# Shaping an antibody interface against an EthD domain protein

The target was an EthD domain-containing protein from Hypocreomycetidae.

Target sequence: MGTITTTALYPRTEGKKFDIDYYIGRHLPLAEKIWGPLGMKDWSVVAFKDDKAGNKPLYRYKVVSRWTSIDAIKKATTTAEGKAVLDDAVNYTDEVPIVLVGEENWSKSVDLARD

Starting antibody Fv, with heavy and light chains each numbered sequentially: VH: DVQLQESGPSLVKPSQTLSLTCSVTGDSKSIYFISWIRKFPGNRLEYMGYVSKSGSTRYNPSLKSRISITRDTSKNQYYLDLNSVTTEDTATYYCANNNLDYWGQGTLVTVSA VL: DIVLTQSPATLSVTPGNSVSLSCRASQSIINLLHWYQQKSHESPRLLIKYANELESGIPSRFSGSGSGTDFTLSINSVETEDFGMYFCQQLFKPPDTFGGGTKLEIK

In silico complex, binder last:
């Protein structure tokens, strides 16, 4: 069984905001302390770039986390303690993310150069 | 390491605006927002609010609409404005990073006629 | 707002003795509590993160414990440099709030 992941995609909606500095500086530390013991192994945040013509992406950010199991995600999102992380969302965004649960079954690192 | 330093007037008259500057130097890569905190006579601490690098703000409701926190990212400076001050705003004012593990030295502001 | 109540307000101790300082939250803050020391004419200094994590550079005689609503800062074998004010702070829900402080003074 491959690594279990969550992916949250935050749309870029006119008139709505995402406070990335609160997210990185306050929300993710909160999530580490609450969801870490419940099975969240790591997190990463991708800030999408403008395209070559300077057009803004459809999404501002994606956030990927790896988890010990699907059951860990369920506990994190349904228990009162785990829900505190979700409740903090009002403090950094009024966007509704698309959330996907996945399993990483195929991966490989590619060496760039030999010799 | 990062260093923070407050500057501004030490005396402000009632009904005026208290204006302070926080200058940030050193490695500020891990700073996502700058907070302002004040300590009243009698050692009570109050978290006043913050401004993020992107310009987002959050203010303590106790300060209502009297507070404004802004920044100039090109100067790496962060500003506190507190309007319509009274003698009860006499305090030592600190700026700090998002984790409150780096604090400025503090600046005493006295509000007196 | 989440209220933090620190007790006692003043604690007198002879150097070499051990002490415990209390911080109580008005609602559960899980473990999202920091402890600070502030000596006269100095800025606050972070001692303990997240209830029990000792900050780098802080002497091991300091320790923190508790979760939920009841938290304790312990100082084993108090040294003369430890006298001053101690504050707790919650980071569970904005706005952040501080306790009223405990003054640790020489007996």
């Amino acid at each position: 069984m491959g690594t279990i992941t969550t992916t949250a995609l935050y749309p870029r909606t006119e008139g709505k905001k995402f406070d990335i500095d609160y997210y990185i500086g306050r929300h993710l530390p909160l999530a580490e302390k609450i969801w870490g013991p419940l099975g969240m192994k790591d997190w990463s945040v991708v800030a999408f770039k403008d395209d070559k013509a300077g057009n803004k992406p459809l999404y501002r950010y994606k956030v990927v986390s790896r988890w010990t199991s699907i059951d860990a995600i369920k506990k994190a999102t349904t228990t009162a303690e785990g829900k505190a992380v979700l409740d903090d969302a009002v403090n950094y965004t009024d966007e509704v993310p698309i959330v996907l649960v996945g399993e990483e079954n195929w991966s490989k690192s590619v060496d760039l150069a030999r010799d | 390491d990062v260093q923070l330093q407050e500057s501004g007037p030490s005396l402000v008259k009632p009904s005026q605006t208290l204006s302070l500057t926080c200058s940030v130097t050193g490695d500020s890569k891990s700073i996502y927002f700058i907070s302002w905190i004040r300590k009243f006579p009698g050692n009570r601490l109050e978290y006043m609010g913050y401004v993020s690098k992107s310009g987002s703000t959050r203010y303590n409701p106790s300060l209502k609409s009297r507070i404004s926190i802004t920044r100039d990212t090109s100067k790496n400076q962060y500003y506190l404005d507190l309007n319509s001050v009274t003698t009860e705003d006499t305090a030592t004012y600190y700026c700090a990073n998002n984790n409150l593990d780096y604090w400025g030295q503090g600046t005493l502001v006295t509000v007196s006629a | 707002d989440i209220v933090l109540t620190q007790s006692p307000a003043t604690l007198s101790v002879t150097p070499g003795n051990s002490v415990s300082l209390s911080c109580r939250a008005s609602q559960s803050i899980i473990n999202l509590l920091h402890w600070y020391q502030q000596k006269s004419h100095e800025s606050p200094r972070l001692l303990i993160k997240y209830a029990n994590e000792l900050e780098s550079g802080i002497p091991s005689r300091f320790s923190g414990s508790g979760s939920g609503t009841d938290f304790t800062l312990s100082i084993n074998s108090v040294e003369t440099e430890d006298f001053g004010m101690y504050f707790c702070q919650q980071l569970f829900k904005p706005p952040d709030t501080f306790g009223g402080g405990t003054k640790l003074e020489i007996k």

Every structure here was predicted, and every effect on binding was a computed verdict on the modelled interface, not a measurement.

## The light chain around target R26 and K33

The first candidate, heavy K53V with light L91Q/P94S, was far inferior to the starting design by the score. Heavy K53 and light L91 had made backbone hydrogen bonds to target D21 and R26, respectively, and their replacements made neither. Light P94 had rested against target Y22 and N91, whereas serine only grazed N91. Heavy N98 gained a backbone bond to target R26, apparently too little compensation.

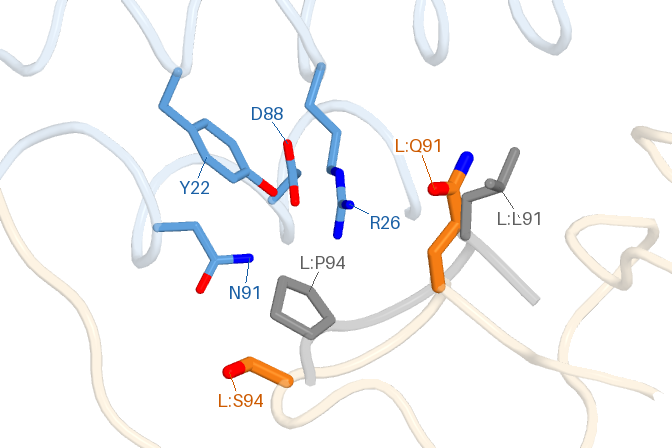
Light L91Q/P94S beside target Y22, R26, D88 and N91, with old side chains gray, new ones orange and target residues blue. Each close-up shows one of several predicted models, with close polar atoms joined by dashes; some don't hold up in repeat predictions, and the text doesn't count them.

With light Y50Q/D96Y, predicted affinity decreased sharply. In the parent, still the starting design, light Y50 lay against target K33 and light D96 formed a salt bridge with target R26. The candidate could not be placed reliably on the target, so the missing charge pair was only a plausible cause.

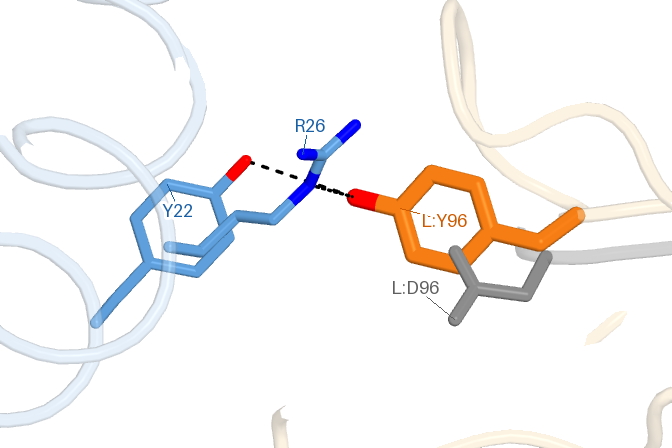
Light D96Y with target Y22 and R26.

Heavy Y32P with light K93I was inferior by the score. The tyrosine had covered target D21, I24 and G25, while proline reached only G25. Light K93 had merely brushed target R26, and isoleucine found no stable contact, making the lost aromatic surface the likelier explanation.

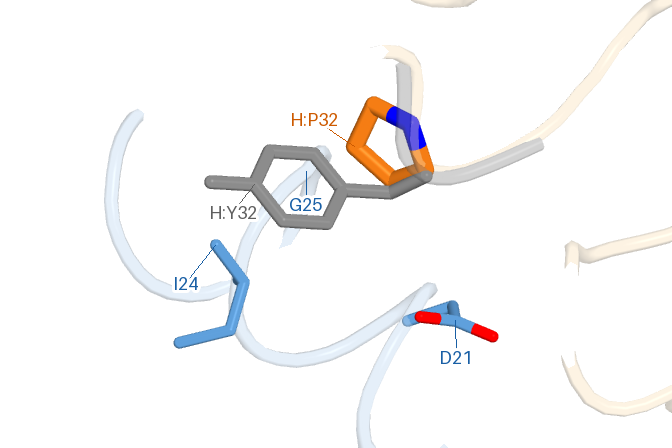
Heavy Y32P with target D21, I24 and G25.

The single change light E53K decreased predicted affinity. A salt bridge to target K33 gave way to two positive charges close together, which probably repelled each other. Light P94 also lost its contact with target Y22.

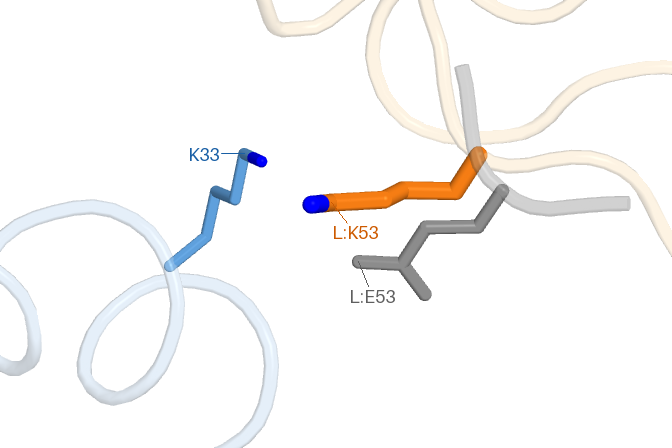
Light E53K beside target K33.

Light L32Y/D96E scored as far inferior to the parent. At light 32, tyrosine kept target L30 but traded I34 for A84, hydrogen bonding to its backbone. The glutamate preserved the salt bridge to target R26, yet light L91 lost its backbone bond to that arginine, and light P94 left target Y22. Either larger side chain may have disturbed the fit, even with the charge conserved.

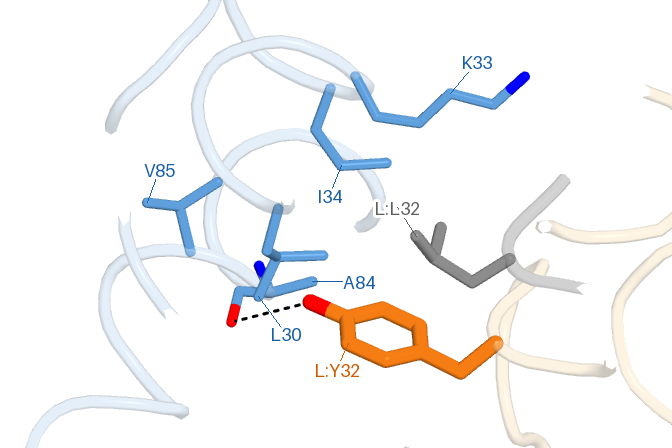
Light L32Y among target L30, K33, I34, A84 and V85.

## The heavy loops and target K17 to G25

Predicted affinity decreased with heavy F33M and light Y50P. The heavy-chain phenylalanine had pressed against target Y22 and R26, but methionine only skimmed D21 and Y22. The light-chain proline still met target K33 and added a backbone hydrogen bond, so the contacts pointed toward the missing heavy-chain ring, without isolating it.

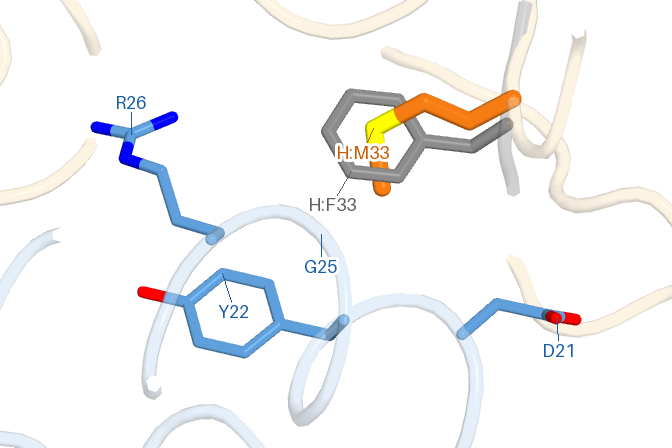
Heavy F33M with target D21, Y22, G25 and R26.

Heavy S54R with light K93L left predicted affinity about unchanged. Arginine kept the backbone bond to target D21, replaced serine's other hydrogen bond with a salt bridge and reached target I20. Heavy S56 gained a hydrogen bond to target D19, while light 93 stayed marginal. The contacts did not explain why these additions brought no benefit.

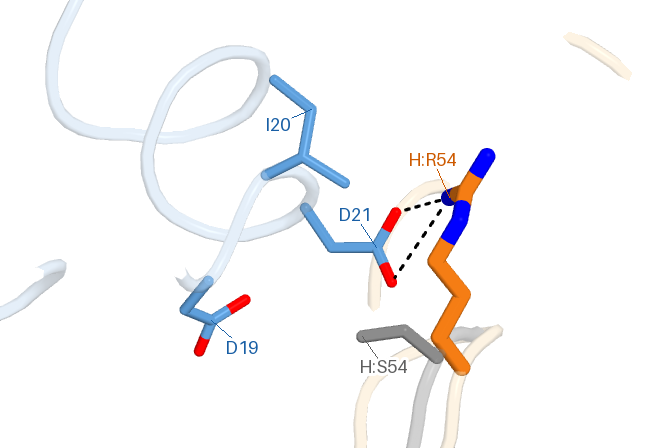
Heavy S54R beside target D19, I20 and D21.

The next candidate, heavy R58I with light I30V, was level with the parent by the score. Heavy 58 exchanged its hydrogen bonds to target N91 for nonpolar contact with target Y22, possibly an even trade. At light 30, the smaller valine still reached target I34 and E81.

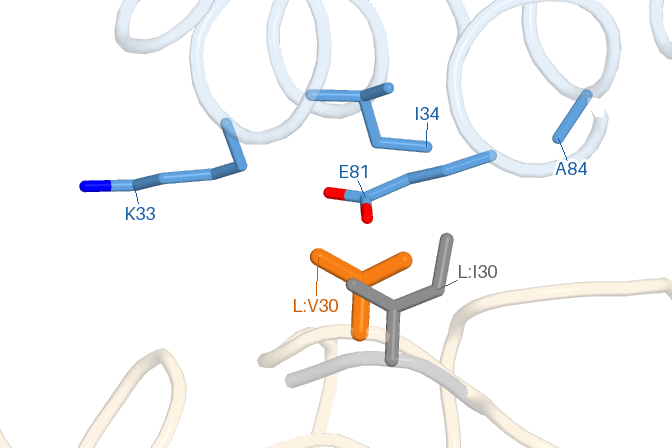
Light I30V with target K33, I34, E81 and A84.

On its own, heavy Y32W made no appreciable difference to predicted affinity. Tryptophan covered target D21, I24 and G25 just as tyrosine had, suggesting that either broad ring suited the helix surface beside the glycine.

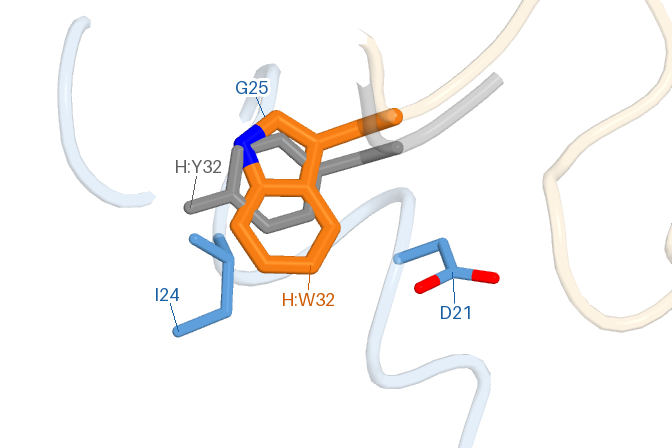
Heavy Y32W against target D21, I24 and G25.

Heavy S56F increased predicted affinity, and this candidate became the parent. Serine had touched only target D19, whereas phenylalanine extended along the target loop of K17, F18 and D19. Heavy R58 also settled against target Y22. The ring probably helped by burying surface that serine was too short to reach.

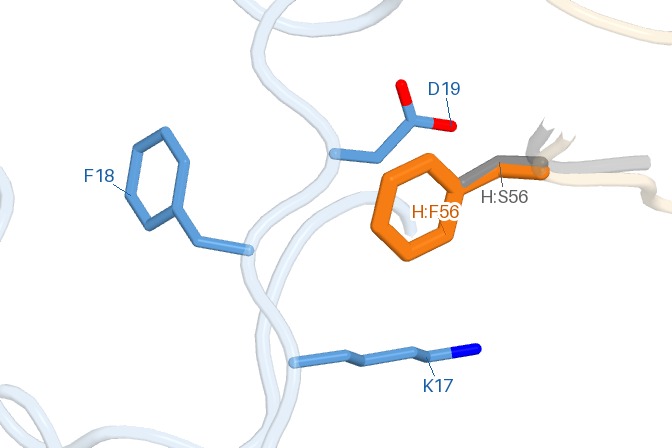
Heavy S56F beside target K17, F18 and D19.

## Both chains along target Y22 to I34

Added to the new parent, heavy F33V with light L91W decreased predicted affinity steeply. Phenylalanine had lain against target Y22, G25 and R26, while valine made only glancing contacts. The light-chain tryptophan reached target P29 and L30 but gave up the backbone bond to R26. Hydrogen bonds from the second heavy loop also rearranged, suggesting a wider shift in the fit.

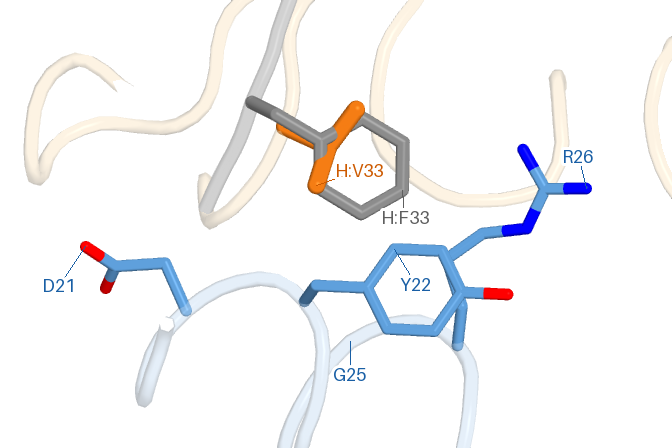
Heavy F33V with target D21, Y22, G25 and R26.

Heavy S54D with light L32M/L91I was comparable to the parent by the score. Aspartate put a like charge near target D21, and methionine kept target L30 and K33 but lost I34. Some heavy-chain packing on target K17 and Y22 went too. The backbone bonds from heavy 54 to target D21 and light 91 to target R26 survived, which may partly explain the tolerance.

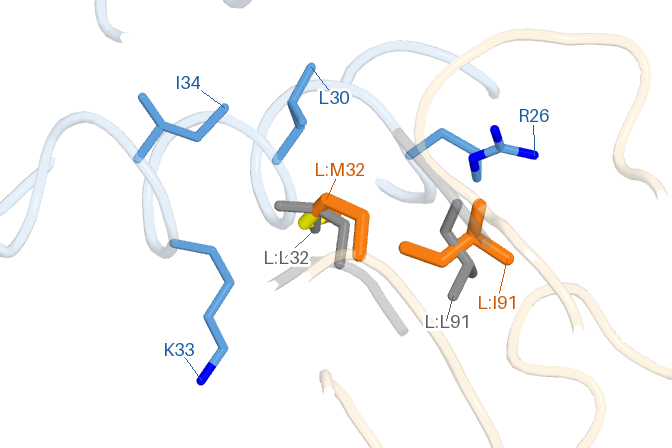
Light L32M/L91I with target R26, L30, K33 and I34.

Heavy N98Q with light F92L was superior by the score, and both changes joined heavy S56F in the parent. The longer glutamine reached target G25, which heavy F33 ceased to contact, whereas asparagine had lacked a steady partner. Light 92 went from resting on target A84 to brushing R26, L30, I34 and A84. Neither change could be credited separately.

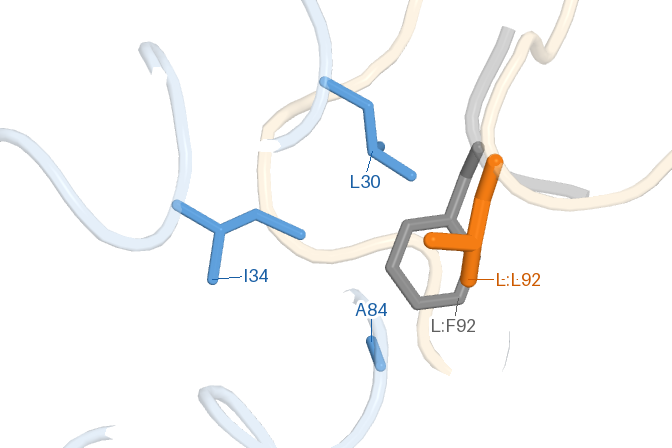
Light F92L near target L30, I34 and A84.

Predicted affinity held steady with light L91N, which was not carried forward. Asparagine kept leucine's backbone bond to target R26, while light P94 gained contact with that arginine and light L32 lost target K33. The backbone bond seemed to matter more here than side-chain polarity.

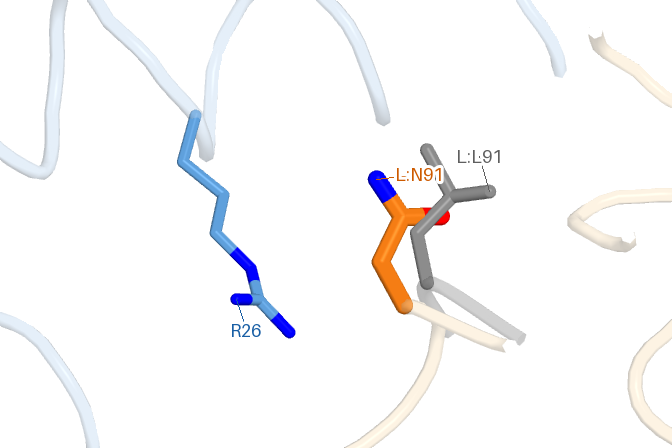
Light L91N beside target R26.

Heavy Y32W/Y50E with light D96V proved far inferior by the score. Tryptophan again preserved its position's contacts and had been neutral alone, so suspicion fell on the other changes. Heavy 50 lost a hydrogen bond to target D19 and its packing against Y22. Target R26 lost both the salt bridge from light 96 and the backbone bond from light L91.

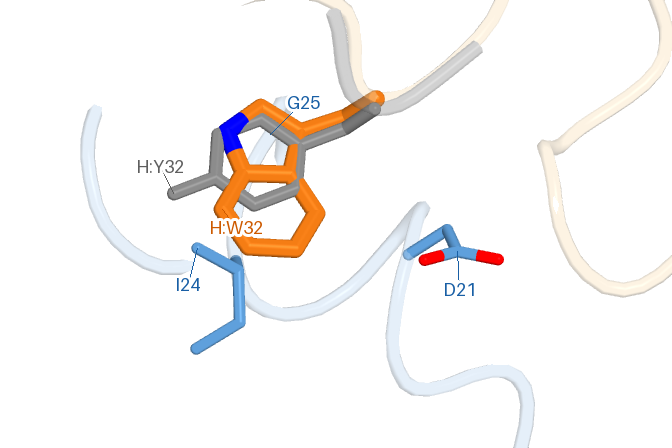
Heavy Y32W with target D21, I24 and G25.

With heavy F33Y/S54R and light L32I, predicted affinity increased, and all three changes were kept. Tyrosine retained the ring contacts with target Y22 and R26, and isoleucine retained target L30, K33 and I34. Arginine again added contact with target I20 and a salt bridge to D21. Since those had brought no gain in an earlier candidate, the benefit may have come from the other changes or from the combination.

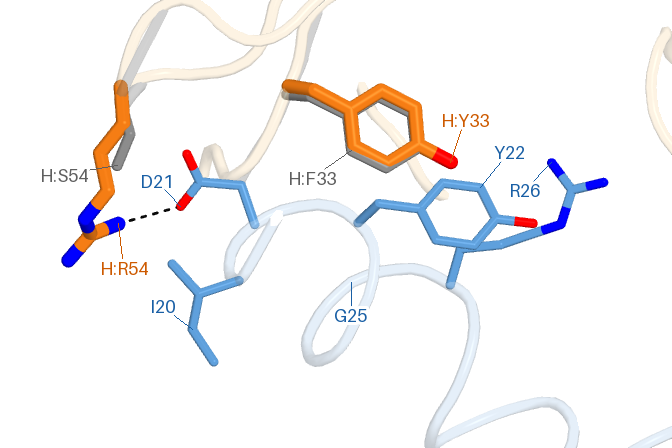
Heavy F33Y/S54R with target I20, D21, Y22, G25 and R26.

## The whole interface

That candidate was the best overall, far superior to the start by the score, with a confidently predicted interface. It carried heavy F33Y/S54R/S56F/N98Q and light L32I/F92L.

Its sequence: VH: DVQLQESGPSLVKPSQTLSLTCSVTGDSKSIYYISWIRKFPGNRLEYMGYVSKRGFTRYNPSLKSRISITRDTSKNQYYLDLNSVTTEDTATYYCANQNLDYWGQGTLVTVSA VL: DIVLTQSPATLSVTPGNSVSLSCRASQSIINILHWYQQKSHESPRLLIKYANELESGIPSRFSGSGSGTDFTLSINSVETEDFGMYFCQQLLKPPDTFGGGTKLEIK

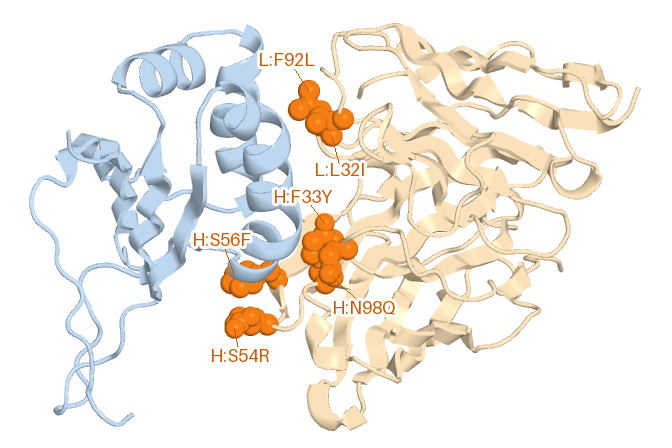
The final complex, with the target pale blue, the binder pale orange and side chains that differ from the start as orange spheres.

So what did this target want? On the heavy chain, the predictions favored aromatic rings: at 32 over target D21, I24 and G25, at 33 against target Y22 and R26, and at 50 beside target D19 and Y22. Phenylalanine at heavy 56, along the target's K17 to D19 loop, gave the only gain traced to a single change. Heavy 52 to 54 supplied hydrogen bonds to target D21, with serine, arginine or aspartate tolerated at 54.

On the light chain, they favored aspartate at 96 and glutamate at 53, facing target R26 and K33, along with a medium-sized nonpolar residue at 32 and a residue at 91 that preserved the backbone bond to target R26. Light L92 and heavy Q98 were favored as a pair.

The predictions argued against a positive charge at light 53. Less directly, because these changes came with others, they also argued against removing the heavy-chain rings, placing bulky aromatics at light 32 or 91, and replacing light D96, even with glutamate.